Biochemist: The target is a PurM-like C-terminal domain-containing protein from unclassified Candidatus Bathyarchaeota: MIKREGGKPGDVLAATGPFGLTAAAFKIILEGLEAPEGLRETLVESVYHPMARIVEGVALAESGAATSSIDSSDGLSVSLYDLSRSSGVGFRVEALPIPQEVAAYAEQHGLDPGDLALYGGEEYELVFTVAEGRLEDAREALAGVGCELLELGVATRETGIVIVKNGVKSPIEKRGWEHFVGA

The starting design is a 67-residue minibinder: GKEEEKEYLKEIAKKLLKIIHNPESEEFKKIFEFYKKEYGLSKYEAKRETRAYLMSIMRELVELILQ

The predicted pose of the binder on its target:
Amino acid sequence: MIKREGGKPGDVLAATGPFGLTAAAFKIILEGLEAPEGLRETLVESVYHPMARIVEGVALAESGAATSSIDSSDGLSVSLYDLSRSSGVGFRVEALPIPQEVAAYAEQHGLDPGDLALYGGEEYELVFTVAEGRLEDAREALAGVGCELLELGVATRETGIVIVKNGVKSPIEKRGWEHFVGA
Amino acid sequence: GKEEEKEYLKEIAKKLLKIIHNPESEEFKKIFEFYKKEYGLSKYEAKRETRAYLMSIMRELVELILQ
Repeated sequence: MIKREGGKPGDVLAATGPFGLTAAAFKIILEGLEAPEGLRETLVESVYHPMARIVEGVALAESGAATSSIDSSDGLSVSLYDLSRSSGVGFRVEALPIPQEVAAYAEQHGLDPGDLALYGGEEYELVFTVAEGRLEDAREALAGVGCELLELGVATRETGIVIVKNGVKSPIEKRGWEHFVGA
Repeated sequence: GKEEEKEYLKEIAKKLLKIIHNPESEEFKKIFEFYKKEYGLSKYEAKRETRAYLMSIMRELVELILQ
């Protein structure tokens, strides 16, 4: 298993899959914030998502390209903060891999799709850093086991975790899904 | 009634979800320590198994809520 410590400034921040499906699902199930039938089925099914990315983690480790890794079960924002603390780096997030279904659900309810992706949980992706210059090695390793590497951004020398939208930086908070779900 | 039962189940599910995402809770720790001791698991493995067990209960609750 790749350790949480070892990320370096300039590393590529990446993930094994998208985020937000389970956050949307629990809003439907627990808060009654409903979705149309086809969309509802896709979102709710994510609660039954497969377990951890063990095969992918082994492939990344064998490639030698990944410098740090953590699972996303506690939520993407929590994972980013834990990885940042363990490695002594910050992160600039330039893209959130948000499924089309999550974006559609968010639009329907006037929600921020980025909040669904950042502040949910029970998604069993890997969030990892890749040595600068080794991105294609990591991509090939994951492709070899049927997984697409999704780029999120870069590790930075300055600590702190920010997201860039339309050229504007804003901080990412450390929040689990509890803060996302209402009272 | 059936609607009142579903609201009760939703409240239980919300509490369970908080436990799942809070490894420091006493409920989580009890199961975590059980897996570490009885199965000789690492911290990572015990956390993973604890979460998987609690999510299996969550899935049962979800099925009842959605009936």

Where do they meet?

Structural biologist: The binder's first and third helices cover a hydrophobic patch on the target, around Phe26, Ile29 and Leu30, and polar loops carrying Ser73, Asp74 and Glu122. All the complexes are models, and every binding outcome is predicted from them rather than measured.

Biochemist: Take R48Y. The binder's Arg48, in helix 3, has no lasting contact with the target.

Structural biologist: The variant ranks about level with the start. Tyrosine rests against the target's Ala52 and Tyr124, but the added contact brings no evident gain, so we keep arginine.

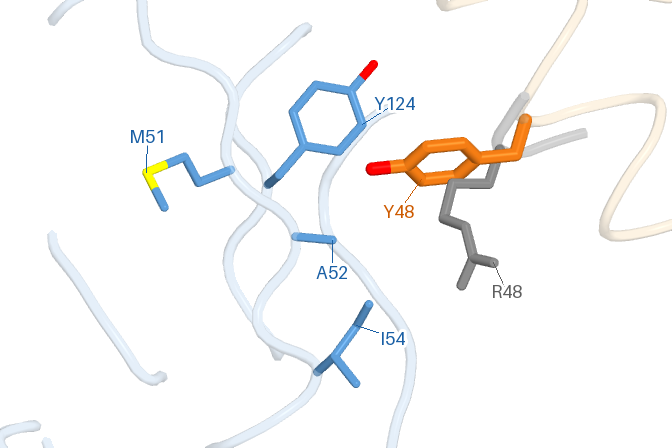
R48Y near the target's Ala52, Ile54 and Tyr124; close-ups show the old side chain gray, the new one orange and target residues blue. Only one of the repeated predictions is pictured each time, with dashes for its possible hydrogen bonds; the text goes by what most predictions agree on, which may be fewer bonds.

Biochemist: What about Y8E? Binder Tyr8, in helix 1, doesn't engage the target either.

Structural biologist: Predicted affinity is essentially unchanged, and Tyr8 stays. Glutamate also remains clear of the target, which probably explains the indifference, although binder His21 loses a hydrogen bond to target Trp177.

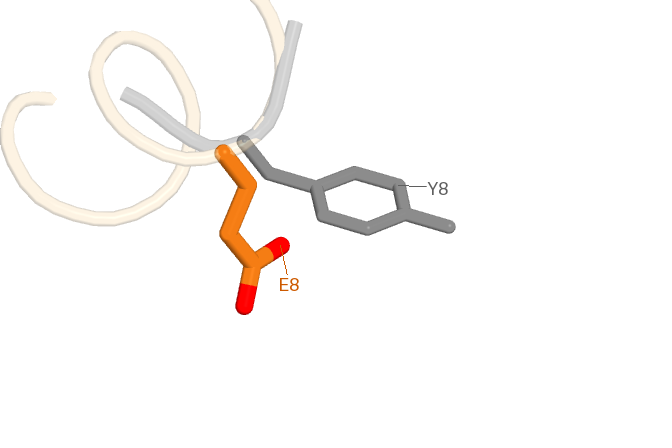
Y8E, with no target residue near enough to draw.

Biochemist: K18E reverses a charge on helix 1, where the binder's lysine has no regular partner.

Structural biologist: It comes out roughly even in the prediction and isn't kept. Glutamate only grazes the target's Val181, so charge seems to matter little here.

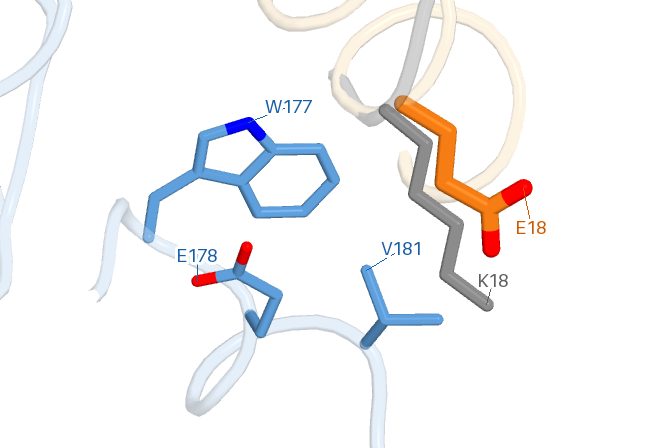
K18E with the target's Trp177, Glu178 and Val181.

Biochemist: Near the end of helix 3, binder Ile65 leans on target Ile29. What does I65M do?

Structural biologist: It ranks lower, and the variant cannot be placed reliably on the target. Methionine is hydrophobic too, but its flexible, unbranched chain may fit Ile29 less snugly.

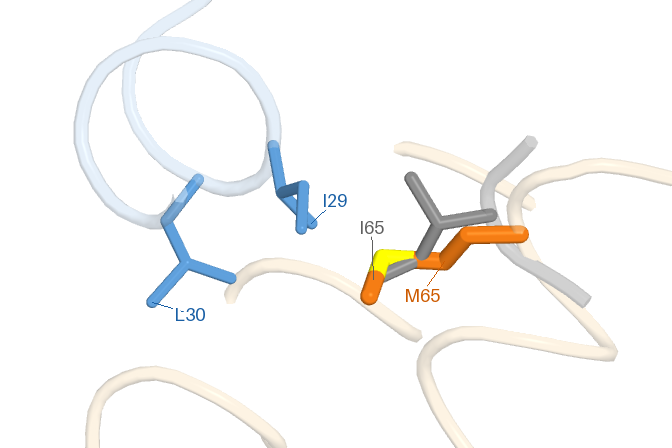
I65M beside the target's Ile29 and Leu30.

Biochemist: And I65A, shortening that same side chain against Ile29?

Structural biologist: That is predicted to diminish binding, again with an uncertain placement. Alanine probably cannot reach far enough. Together, these variants suggest that isoleucine's size and shape both count, and it stays.

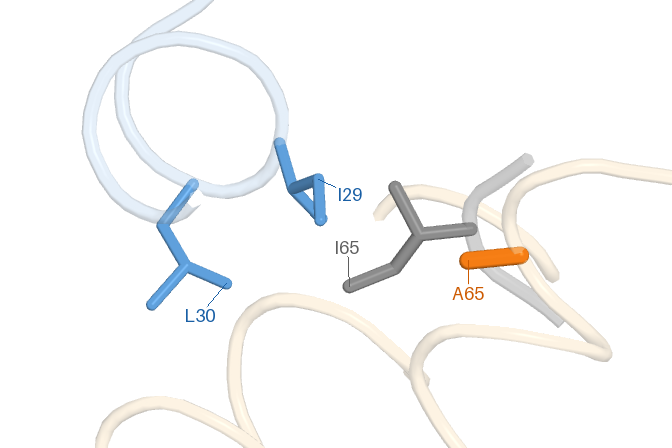
I65A beside the target's Ile29 and Leu30.

Biochemist: Binder Tyr44, in helix 3, just brushes target Asp71. How does Y44L fare?

Structural biologist: Its rank hardly moves. Leucine skims the target's Arg4, while binder Leu17 and Arg51 pick up contacts with target Val181 and Asp74, respectively. The ring seems dispensable in this design, but we retain it.

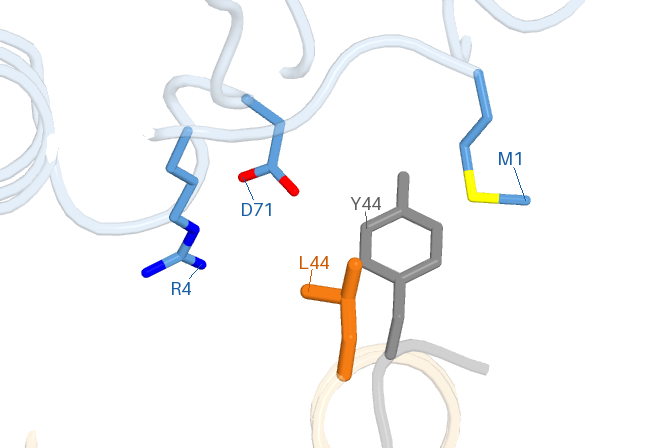
Y44L with the target's Met1, Arg4 and Asp71.

Biochemist: Suppose Y44R comes with L66R. Tyr44 has that glancing contact with Asp71, and binder Leu66 lightly touches target Ile29, Arg40 and Val44.

Structural biologist: The pair comes out behind in the prediction, with no dependable binding geometry. Each new arginine could meet a target arginine, and position 66 borders hydrophobic surface, but neither mutation can be singled out. The start remains the working design.

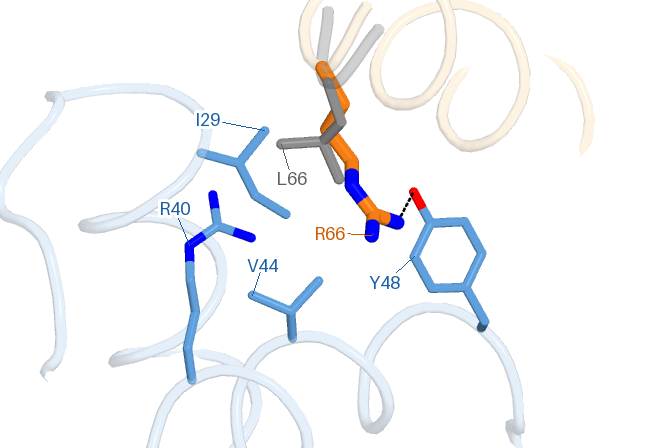
L66R with the target's Ile29, Arg40, Val44 and Tyr48.

Biochemist: Binder Val62, in helix 3, sits against target Ile29. What happens with V62F?

Structural biologist: It is predicted to boost binding. The ring reaches the target's Phe26, Ile29, Leu30 and Val47, and binder Leu66 settles against Ile29. Phenylalanine probably fills hydrophobic space that valine leaves open. Although binder His21 loses its hydrogen bond to Trp177, this becomes the working design.

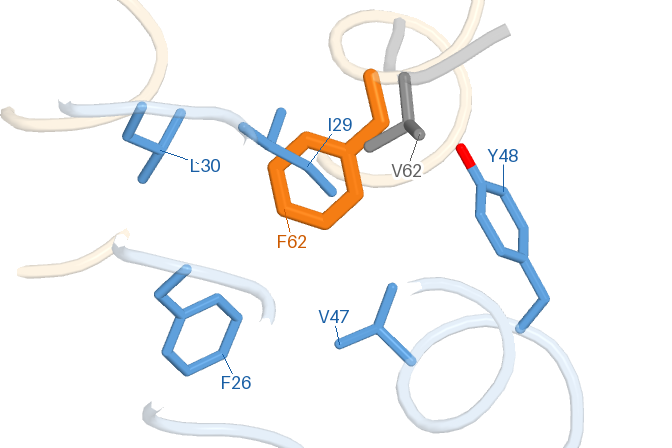
V62F among the target's Phe26, Ile29, Leu30, Val47 and Tyr48.

Biochemist: Consider R51M with R59I, both in helix 3. Binder Arg51 lies against target Ser73 and forms salt bridges with Asp74 and Glu122; binder Arg59 hydrogen-bonds to the backbone of target Val47.

Structural biologist: Predicted affinity is lower, and the complex is too uncertain to read. Neither hydrophobic replacement can make those polar interactions, though this variant cannot say which loss matters.

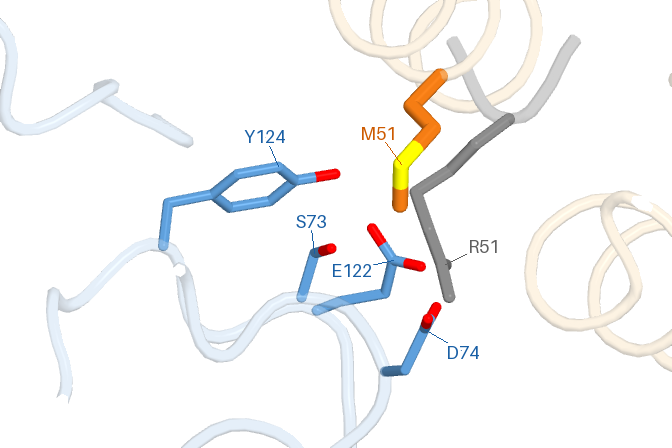
R51M with the target's Ser73, Asp74, Glu122 and Tyr124.

Biochemist: Then R51M alone, changing just the residue that meets Ser73, Asp74 and Glu122?

Structural biologist: It also ranks lower and lacks a trustworthy placement. So R51M suffices for a setback, probably because methionine offers the acidic groups neither charge nor a hydrogen-bond donor. The effect of R59I remains unknown, and both arginines stay.

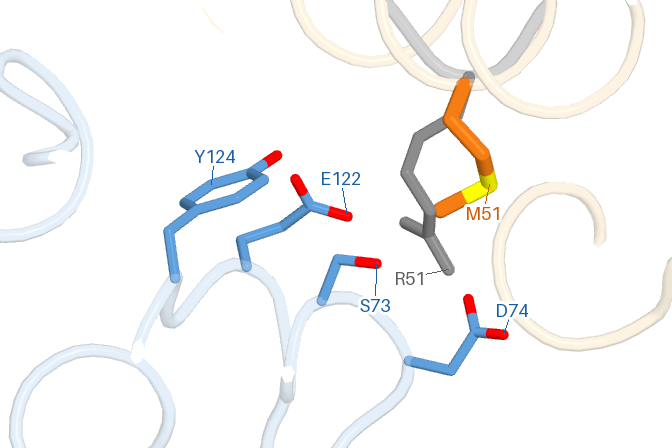
R51M laid onto the earlier design's pose, with the target's Ser73, Asp74, Glu122 and Tyr124.

Biochemist: Back in helix 1, what of K18V? Binder Lys18 still has no consistent contact.

Structural biologist: The prediction is much the same, so lysine stays. Valine finds no partner either. Binder His21 regains its bond to target Trp177, while Leu17 loses touch with target Phe26.

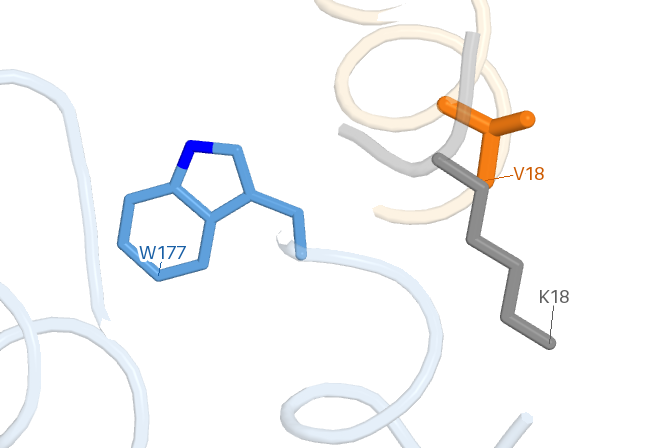
K18V near the target's Trp177.

Biochemist: How about F62V with L66N? Binder Phe62 covers target Phe26, Ile29, Leu30 and Val47, and Leu66 adjoins Ile29.

Structural biologist: This variant falls behind the working design in the prediction, with no well-defined pose, and is dropped. It gives up the ring and puts a polar amide beside hydrophobic surface. Losing phenylalanine may be explanation enough; asparagine's share is unresolved.

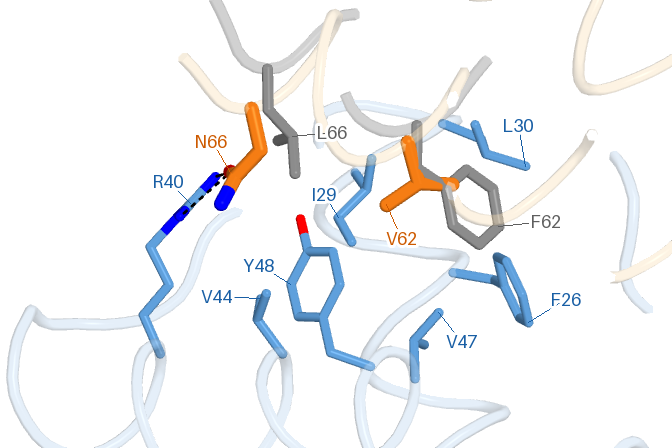
F62V and L66N with the target's Phe26, Ile29, Leu30, Val44 and Val47.

Biochemist: Now H21S with Y44R. Binder His21, in helix 1, has only faint contact with target Ser73, Gly121, Glu122 and Trp177, and Tyr44 with Arg4 and Asp71.

Structural biologist: They rank on a par with the working design and aren't adopted. Binder Ser21 and Ile20 touch Trp177, while Arg44 sits near the similarly positive Arg4. Tolerance of Y44R here hints that L66R caused the earlier setback, though the backgrounds differ.

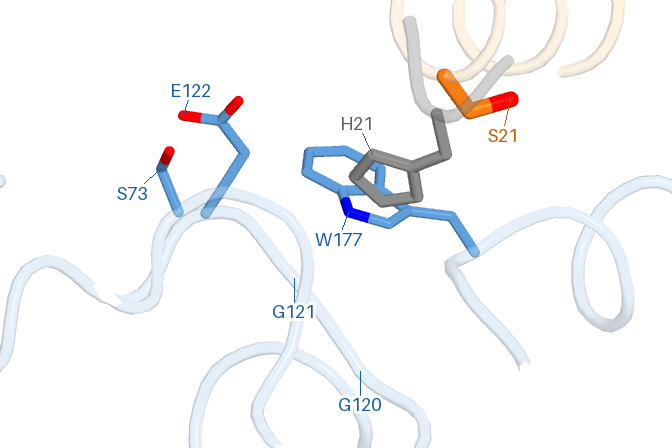
H21S with the target's Ser73, Gly121, Glu122 and Trp177.

Biochemist: What does R51Y make of binder Arg51's contact with Ser73 and its salt bridges to Asp74 and Glu122?

Structural biologist: Predicted affinity is lower, so we leave it. Tyrosine hydrogen-bonds to target Glu122 and Tyr124 and rests on the latter, and binder His21 gains a bond to Asp74. But Arg51's salt bridges go, as do binder Lys47's bridge to Asp74 and Met55's contact with Glu122. The bulky ring may disturb its neighbors' fit.

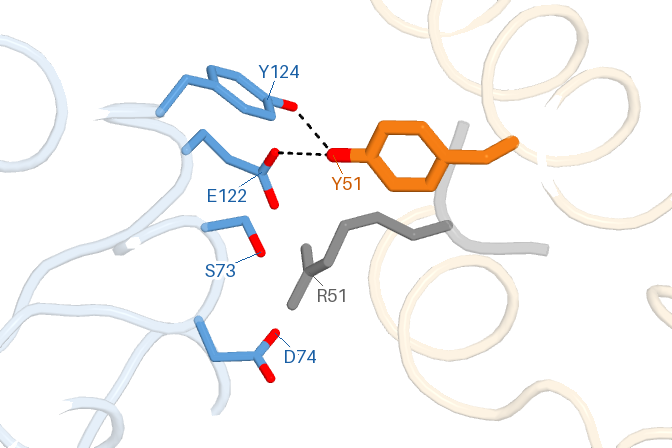
R51Y with the target's Ser73, Asp74, Glu122 and Tyr124.

Biochemist: And R48M with R51K? Binder Arg48 is still unengaged, while Arg51 holds Ser73, Asp74 and Glu122.

Structural biologist: The combination ranks higher and becomes the working design. Methionine lies against target Tyr124, and lysine preserves the Ser73 contact and both salt bridges. Either the new packing or the slimmer cation could help. Tyrosine at 48 also reached Tyr124 without benefit, so contact alone doesn't settle the credit.

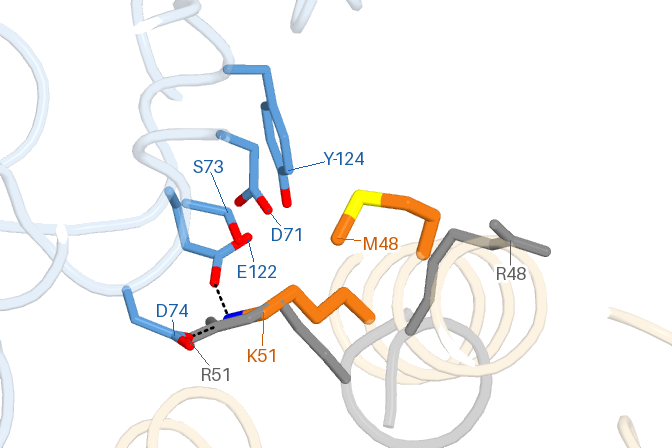
R48M and R51K with the target's Asp71, Ser73, Asp74, Glu122 and Tyr124.

Biochemist: Binder Lys51 now touches Ser73 and pairs with Asp74 and Glu122. What about K51H?

Structural biologist: It comes out ahead in the prediction, and we carry it forward. Histidine hydrogen-bonds to all of those residues and nestles against Ser73, Glu122 and Tyr124. Nearby, binder Tyr44 gains target Leu126, Lys47 gains Asp71, and Met48 shifts from Tyr124 to Ala52. A full positive charge appears unnecessary: a compact polar ring may fit these loops where tyrosine is too long and methionine too nonpolar.

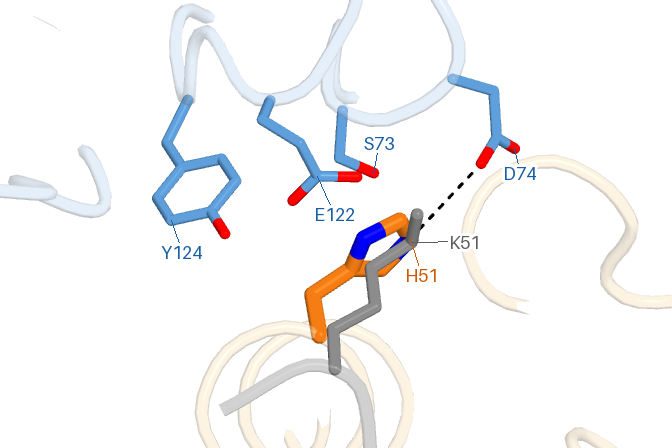
K51H with the target's Ser73, Asp74, Glu122 and Tyr124.

Biochemist: In this design, binder His21 hydrogen-bonds to target Glu122 and the Ser73 backbone, and lies against Gly121 and Glu122. What does H21Q do?

Structural biologist: The mutation is predicted to boost binding and is kept. Glutamine makes the same contacts, so these don't explain the gain, though its flexible amide might allow better geometry. Elsewhere, binder Ile20 meets Glu122, and Phe62 touches target Tyr48.

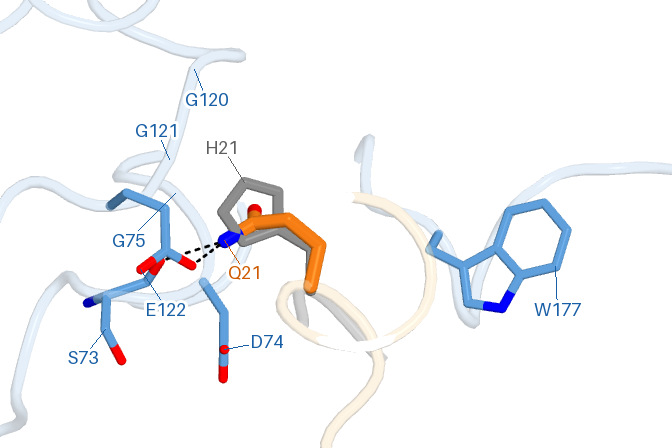
H21Q with the target's Ser73, Asp74, Gly121, Glu122 and Trp177.

Biochemist: Which design is best overall?

Structural biologist: The one carrying H21Q, R48M, K51H in place of the original Arg51, and V62F. It ranks far higher than the start, with a confidently predicted interface. Its sequence is: GKEEEKEYLKEIAKKLLKIIQNPESEEFKKIFEFYKKEYGLSKYEAKMETHAYLMSIMRELFELILQ

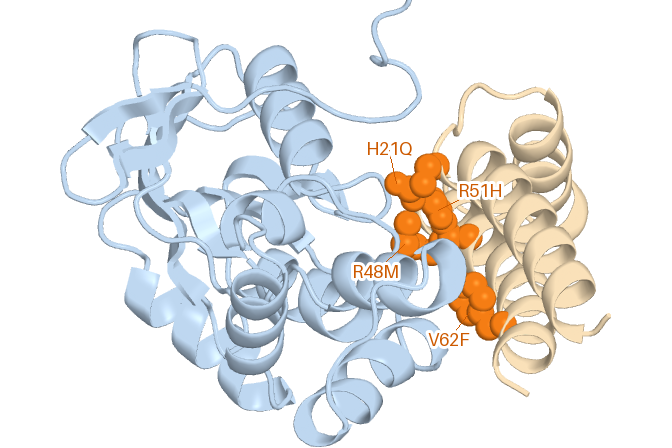
The final complex, with the target pale blue, the binder pale orange and side chains that differ from the start as orange spheres.

Biochemist: So what does this target want from a binder?

Structural biologist: The predictions favor hydrophobic coverage of the target's Phe26, Ile29, Leu30 and Val47, using an aromatic ring at binder position 62, isoleucine at 65 and probably leucine at 66. At the target's Ser73, Asp74 and Glu122, they favor well-fitted hydrogen-bonding side chains: histidine at binder position 51 and glutamine at 21. Methionine at 48 accompanies these, though its own contribution is unproven. The binder's Lys47 salt bridges and Arg59 backbone hydrogen bond persist, but neither residue is varied alone.

Binder positions 8, 18 and 44 tolerate the changes tried. The predictions argue against methionine or tyrosine at 51, methionine or alanine at 65 and, more tentatively, charged or polar residues at 66.